# Designing a minibinder against a DUF3081 protein

Our target is a DUF3081 domain-containing protein from Gammaproteobacteria. Its binding site spans helix, strand and loop, mixing hydrophobic side chains with charged ones.

The target sequence, possibly one domain of the protein: MTHHWATRDALLLFDVIVSTGQYSEGARELSGIRAWHDYDGYTCWLSFKDLTLTITFHGGLLIECDHKQTRDEFDQQGRHLLATRKARR

Our starting minibinder, 71 residues long: NFTKEEKKFLKLAKTEPYKLEIYAMDIGPELEEAVADFVEKKRKGELKEEDYENFIKVLRKKKKNYPFPLQ

In silico complex, binder last:
Amino acid sequence: MTHHWATRDALLLFDVIVSTGQYSEGARELSGIRAWHDYDGYTCWLSFKDLTLTITFHGGLLIECDHKQTRDEFDQQGRHLLATRKARR
Amino acid sequence: NFTKEEKKFLKLAKTEPYKLEIYAMDIGPELEEAVADFVEKKRKGELKEEDYENFIKVLRKKKKNYPFPLQ
């Protein structure tokens, strides 16, 4: 089931991964989702397999993905991580 | 002069502005605009001393109702 990502939720997901993920090859990774940003944090990226989610500061959200199944997996994983973040208090 | 906490907000605006964007989205449009204006000017190399004071003034106005959720 395809999920529409609001910018705030995408940024919260990004924050979860950079705050708790394991560092590897220039990014933080959690549950198969990699997160990184440019030198001043103006652009943030998330990647999951062939999916790339780009978040530009105050500029919007762009999702690029060739396969619906990858998008569905990302949406499910992302919503799970956000739910786990809330449960922490 | 800015407090230690205010300096943390200024550092976030320069290095991790997305955290300020999240915070501002929870507070309201006045702070959203202040954060956006400050960060855009920083990105363009157009920040002046008055921009720091203006940003912190808006932050002080809103912060007492909504404590900073990050760090």

The binder's second helix lies against target residues including R8, L11, F14 and D15. Its third helix meets the target loop carrying D38, D40 and Y42, and both helices touch the target's F57.

Every structure and binding effect here is computed, not measured. Each trial makes substitutions in the incumbent, the best binder so far, and they carry forward only if the variant replaces it.

## 1. I22V/D26Y

In the second helix, I22 rests on target L11 and L12, while D26 forms a salt bridge with target R8. Should we expect I22V/D26Y to enhance affinity or reduce it?

We should expect a large reduction. The variant cannot be placed reliably on the target. Shrinking a hydrophobic side chain and removing a charge pair could both hurt, but we cannot separate their effects.

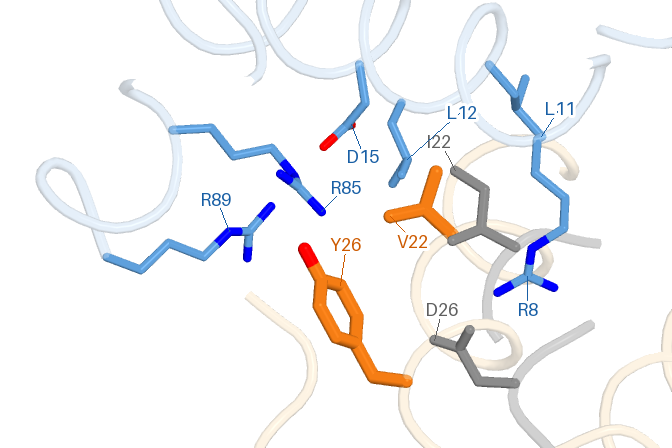
I22V/D26Y near target R8, L11 and L12, with old side chains gray, new ones orange and target residues blue. In every panel, a dashed line is a polar contact in that particular model; the description keeps to bonds found in a majority of the models.

## 2. P17Y/K42M

P17, at the start of the second helix, touches target G41 and F57. K42, in the third, pairs with target D40. Does P17Y/K42M make the binder bind better?

No, it is predicted to bind worse, and no dependable binding arrangement emerges. Tyrosine may crowd the target loop, though the loss of lysine's charge could also matter.

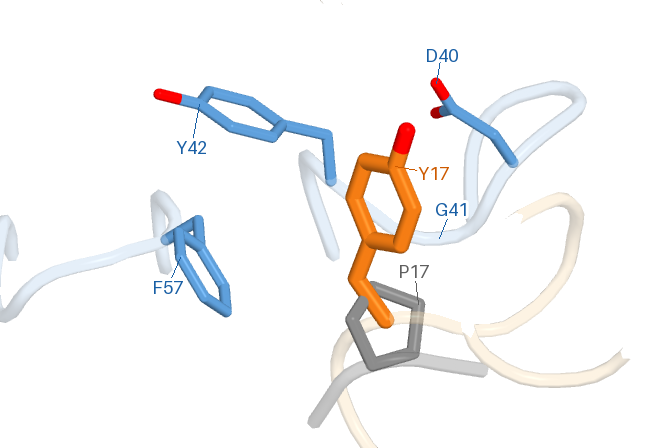
P17Y beside target D40, G41, Y42 and F57.

## 3. Y18E

Y18, in the second helix, lies against target L11, F14, D15 and C44, and hydrogen-bonds to that aspartate. Does Y18E improve complementarity at the interface?

No, modelled binding worsens sharply, leaving the binder's position uncertain. Glutamate probably fails by removing an aromatic ring from a largely hydrophobic patch while bringing negative charge near target D15.

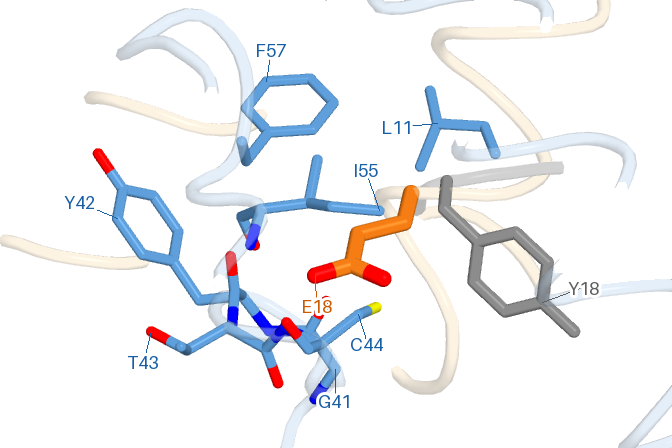
Y18E overlaid on the earlier design's pose, near target L11, C44 and F57.

## 4. K14L/V35N

K14, in the first helix, grazes target D40, and V35, in the third, sits against target F57. Might K14L/V35N be expected to bind more poorly?

Yes, poorer binding is expected. L14 makes no lasting contact, N35 only brushes target F57, and binder E40 stops packing against target Y42. Polar asparagine plausibly suits the phenyl ring less than valine does, although K14L may contribute.

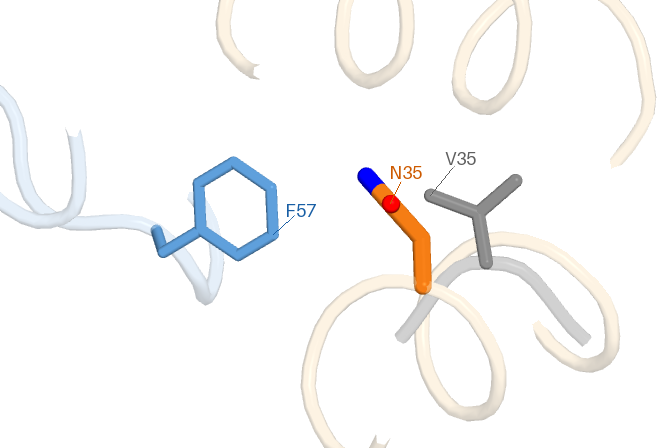
V35N next to target F57.

## 5. Y18R/E40D

Y18 occupies the patch around target F14 and D15, while E40, in the third helix, touches and hydrogen-bonds to target Y42. Would you say Y18R/E40D holds the target more firmly than the incumbent does?

No, far less firmly, by prediction, and without a trustworthy pose. Arginine might seem a natural partner for target D15, but the surrounding patch probably prefers an aromatic ring. The shorter acid's effect is unresolved.

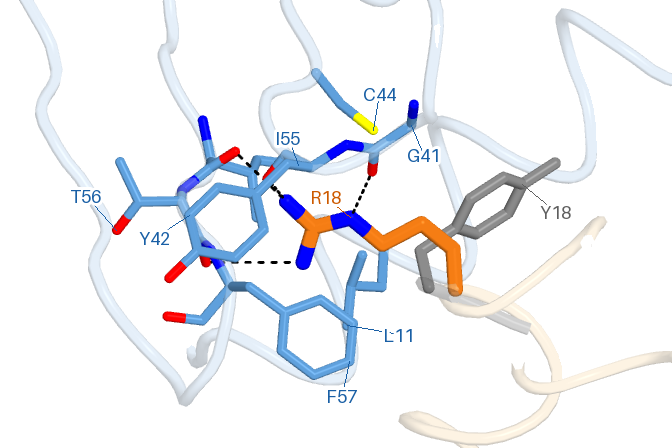
Y18R among target L11, G41, C44 and F57.

## 6. K19A/V39F

K19, in the second helix, only skims target D15. V39, in the third, nestles against target Y42 and F57. Is K19A/V39F expected to raise affinity or lower it?

It is expected to lower it greatly. We have no reliable complex to inspect, but phenylalanine may be too bulky for the space by those rings. Removing the lysine could add to the cost.

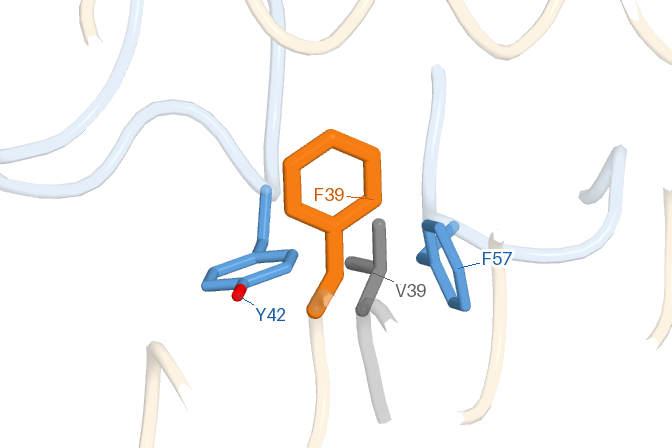
V39F with target Y42 and F57.

## 7. K19L/R43K

K19 has its glancing contact with target D15. R43, in the third helix, forms salt bridges with target D38 and D40 and leans on target Y42. Does K19L/R43K give us a better binder?

No, predicted binding is far worse, and the docking is uncertain. Lysine keeps the charge at position 43 but lacks arginine's broad guanidinium group, which may be needed to span the aspartates. K19L could share the blame.

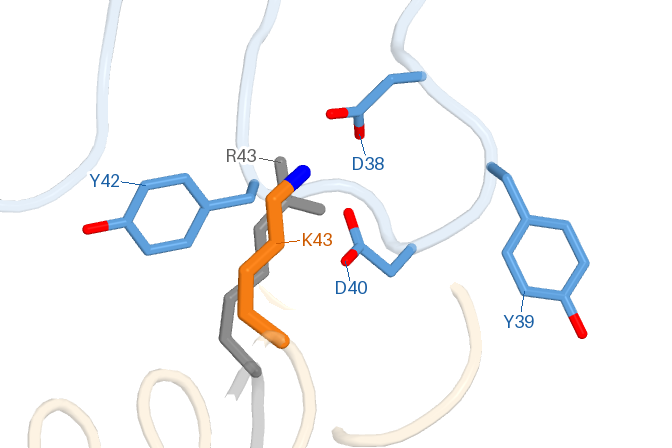
R43K beside target D38, D40 and Y42.

## 8. K42E/R43K

Binder K42 and R43 both pair with target D40, and the arginine also reaches target D38 and Y42. Does K42E/R43K make the surfaces more complementary?

No, computed binding worsens. K43 keeps target D40 and Y42 but loses D38, while E42 finds no stable partner. An acidic loop probably disfavors both the added negative charge and lysine's narrower reach.

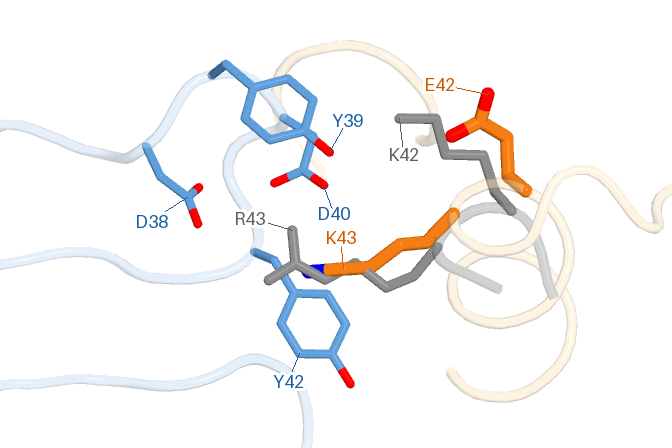
K42E/R43K facing target D38, Y39, D40 and Y42.

## 9. E40S

E40 lies against target Y42 and hydrogen-bonds to it. Might we expect E40S to weaken binding?

No, predicted binding is similar, and the incumbent stays. Serine makes no persistent target contact, which suggests that the glutamate's interactions add little. A hydrogen bond can be worth little when water offers a good alternative.

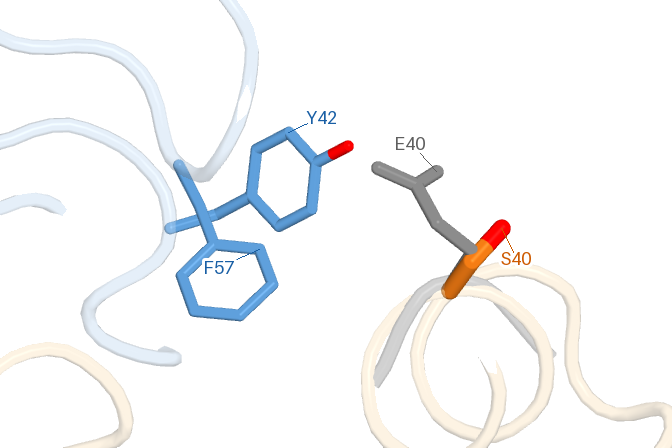
E40S near target Y42 and F57.

## 10. E21K/L70F

E21, in the second helix, contacts target L11 and F57. L70, in a loop near the binder's end, has no regular partner. Do you think E21K/L70F leaves the target more firmly bound?

Yes, more firmly in the prediction, and this variant becomes the incumbent. K21 retains the packing and adds a hydrogen bond to the backbone of target F57. F70 now meets target D15, while binder A36 loses target H58. Either new interaction could explain the gain.

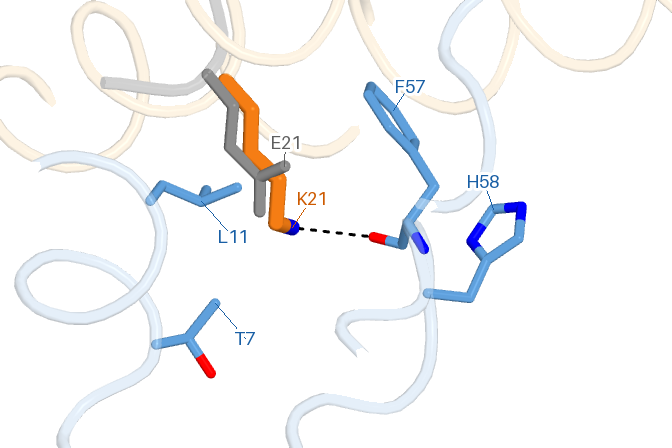
E21K with target T7, L11, F57 and H58.

## 11. K21W

K21 now lies along target L11 and F57, hydrogen-bonding to the latter's backbone. Is K21W expected to enhance affinity or reduce it?

It is expected to do neither, so we keep lysine. W21 gives up the hydrogen bond but touches target L11, F57 and H58, and binder A36 regains that histidine. Broader packing may offset the lost bond.

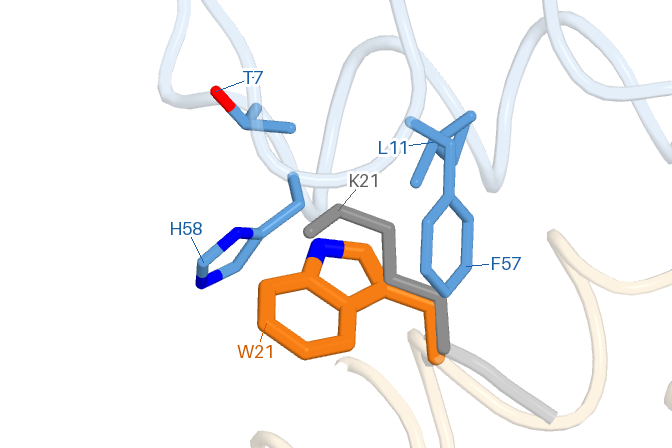
K21W with target T7, L11, F57 and H58.

## 12. P17K/R43T

P17 sits against target G41 and F57, while R43 engages target D38, D40 and Y42. Does P17K/R43T strengthen binding?

No, predicted binding falls. Yet K17 touches target D40, Y42 and F57, making a salt bridge and a backbone hydrogen bond with the aspartate. Binder E16 and Y18 also gain backbone bonds to target D40 and G41, respectively. T43, however, merely grazes target Y42, so losing arginine's interactions may outweigh these additions.

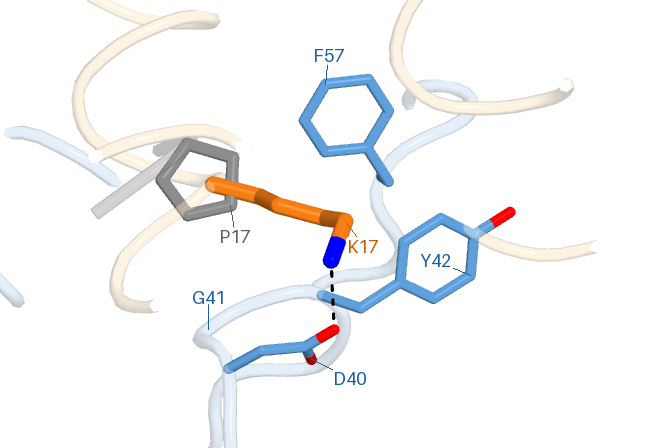
P17K beside target D40, G41, Y42 and F57.

## 13. A36T/R43G

In the incumbent's third helix, A36 touches target F57, and R43 holds the target's acidic loop. Does A36T/R43G improve the fit?

No, modelled binding worsens. T36 contacts target F57 and H58, but G43 scarcely reaches target D40 and Y42. Binder E40 gains target H58 and loses its hydrogen bond to target Y42. The missing salt bridges are again a likely cause, and glycine may also loosen the helix.

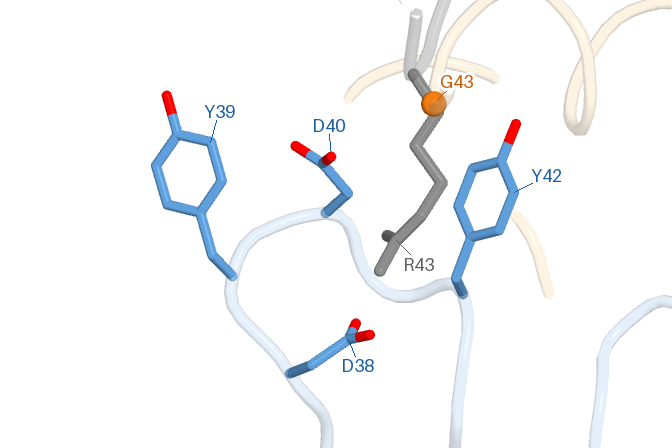
R43G opposite target D38, D40 and Y42.

## 14. P17A

We return to P17, resting on target G41 and F57. Might P17A be expected to bind more poorly?

No, it is expected to bind better, and it becomes the incumbent. A17 keeps target F57, and binder Y18 picks up packing against target L11. Backbone hydrogen bonds now join binder E16 and A17 to target D40, and binder Y18 to target G41. Proline has no amide hydrogen to donate, so replacing it probably permits this pairing, which also appeared with lysine.

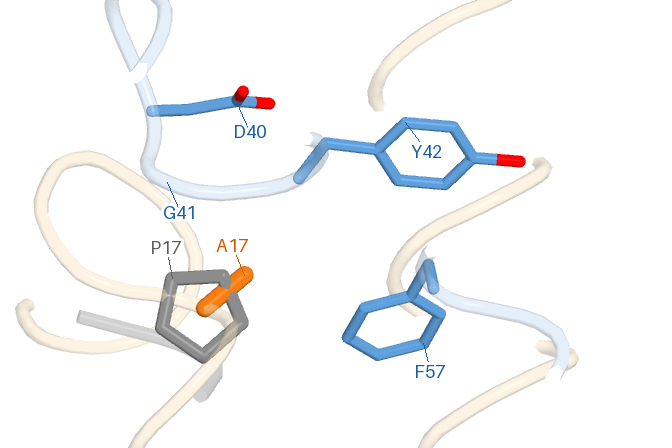
P17A beside target D40, G41, Y42 and F57.

## 15. A17G

A17 bonds to the backbone of target D40 and presses against target F57. Would A17G, in your view, grip the target more firmly?

No, the predicted grip is far weaker. G17 keeps the backbone bond but loses target F57. Binder Y18 trades target L11 for V18, and binder E40 loses target Y42, which gains a hydrogen bond to the backbone of binder A13. Alanine's methyl group likely supplies both packing and helix stability.

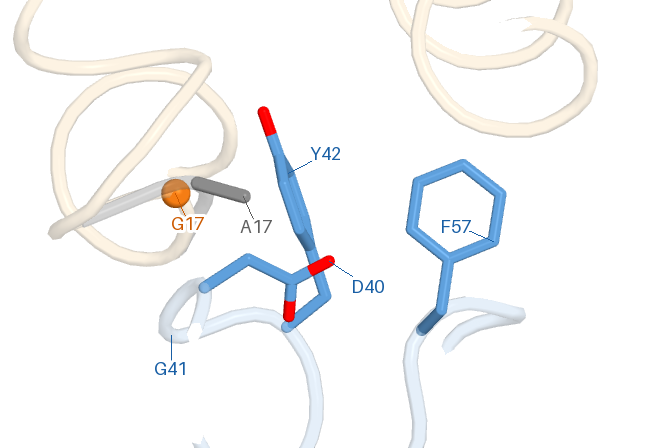
A17G beside target D40, G41, Y42 and F57.

## 16. Y18W/I27V

Y18 contacts target L11, F14, D15 and C44, with hydrogen bonds to target D15 and the G41 backbone. I27, in the same helix, has no consistent target contact. Should we expect Y18W/I27V to raise affinity or lower it?

We should expect a rise, and the variant becomes the incumbent. W18 keeps those hydrogen bonds and packs against target F14, V18, H37, G41 and C44. Binder A17 gains target G41, while binder K42 loses its salt bridge to target D40. V27 stays out of the interface, so the larger ring is the likelier explanation, though the trial does not isolate it.

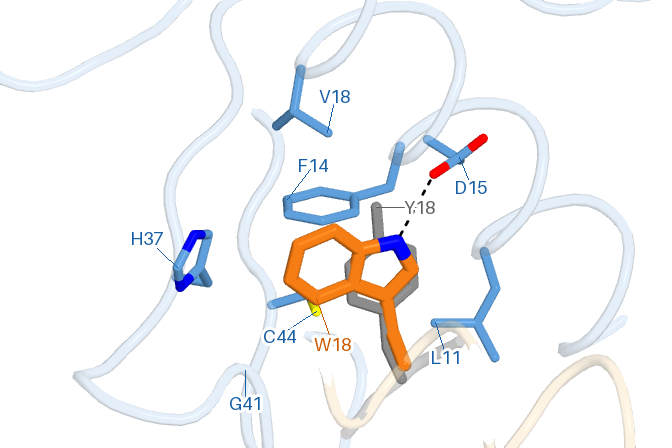
Y18W among target F14, D15, V18, H37, G41 and C44.

## What does this target want?

The best design carries P17A/Y18W/E21K/I27V/L70F. It is predicted to bind far better than the starting design, with a confidently modelled interface.

Its sequence: NFTKEEKKFLKLAKTEAWKLKIYAMDVGPELEEAVADFVEKKRKGELKEEDYENFIKVLRKKKKNYPFPFQ

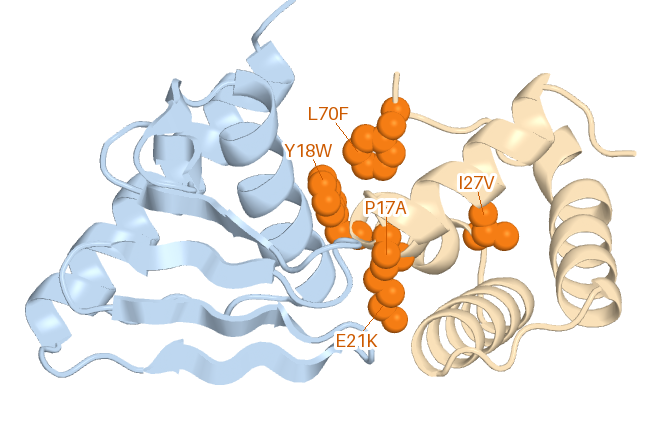
The final complex, with the target pale blue, the binder pale orange and side chains that differ from the start as orange spheres.

The predictions favor a large aromatic side chain at binder position 18, able to cover the patch around target F14 and hydrogen-bond to target D15. At 17 they favor alanine, which offers a backbone donor to the target loop and a methyl group to target F57. At 43 they favor arginine, spanning target D38 and D40, although its replacements always came with another substitution.

Around these positions, the favored design keeps hydrophobic I22 and M25 against the target helix, D26 paired with target R8, and compact V35 and V39 against target F57. Binder F70 adds a contact with target D15. Position 21 accepts lysine or tryptophan, and position 40 tolerates serine.

The predictions argue against charge at binder position 18 and glycine at 17. Less certainly, because the evidence comes from paired substitutions, they also discourage a polar residue at 35, bulk at 39 and an acid at 42, facing the target's acidic loop.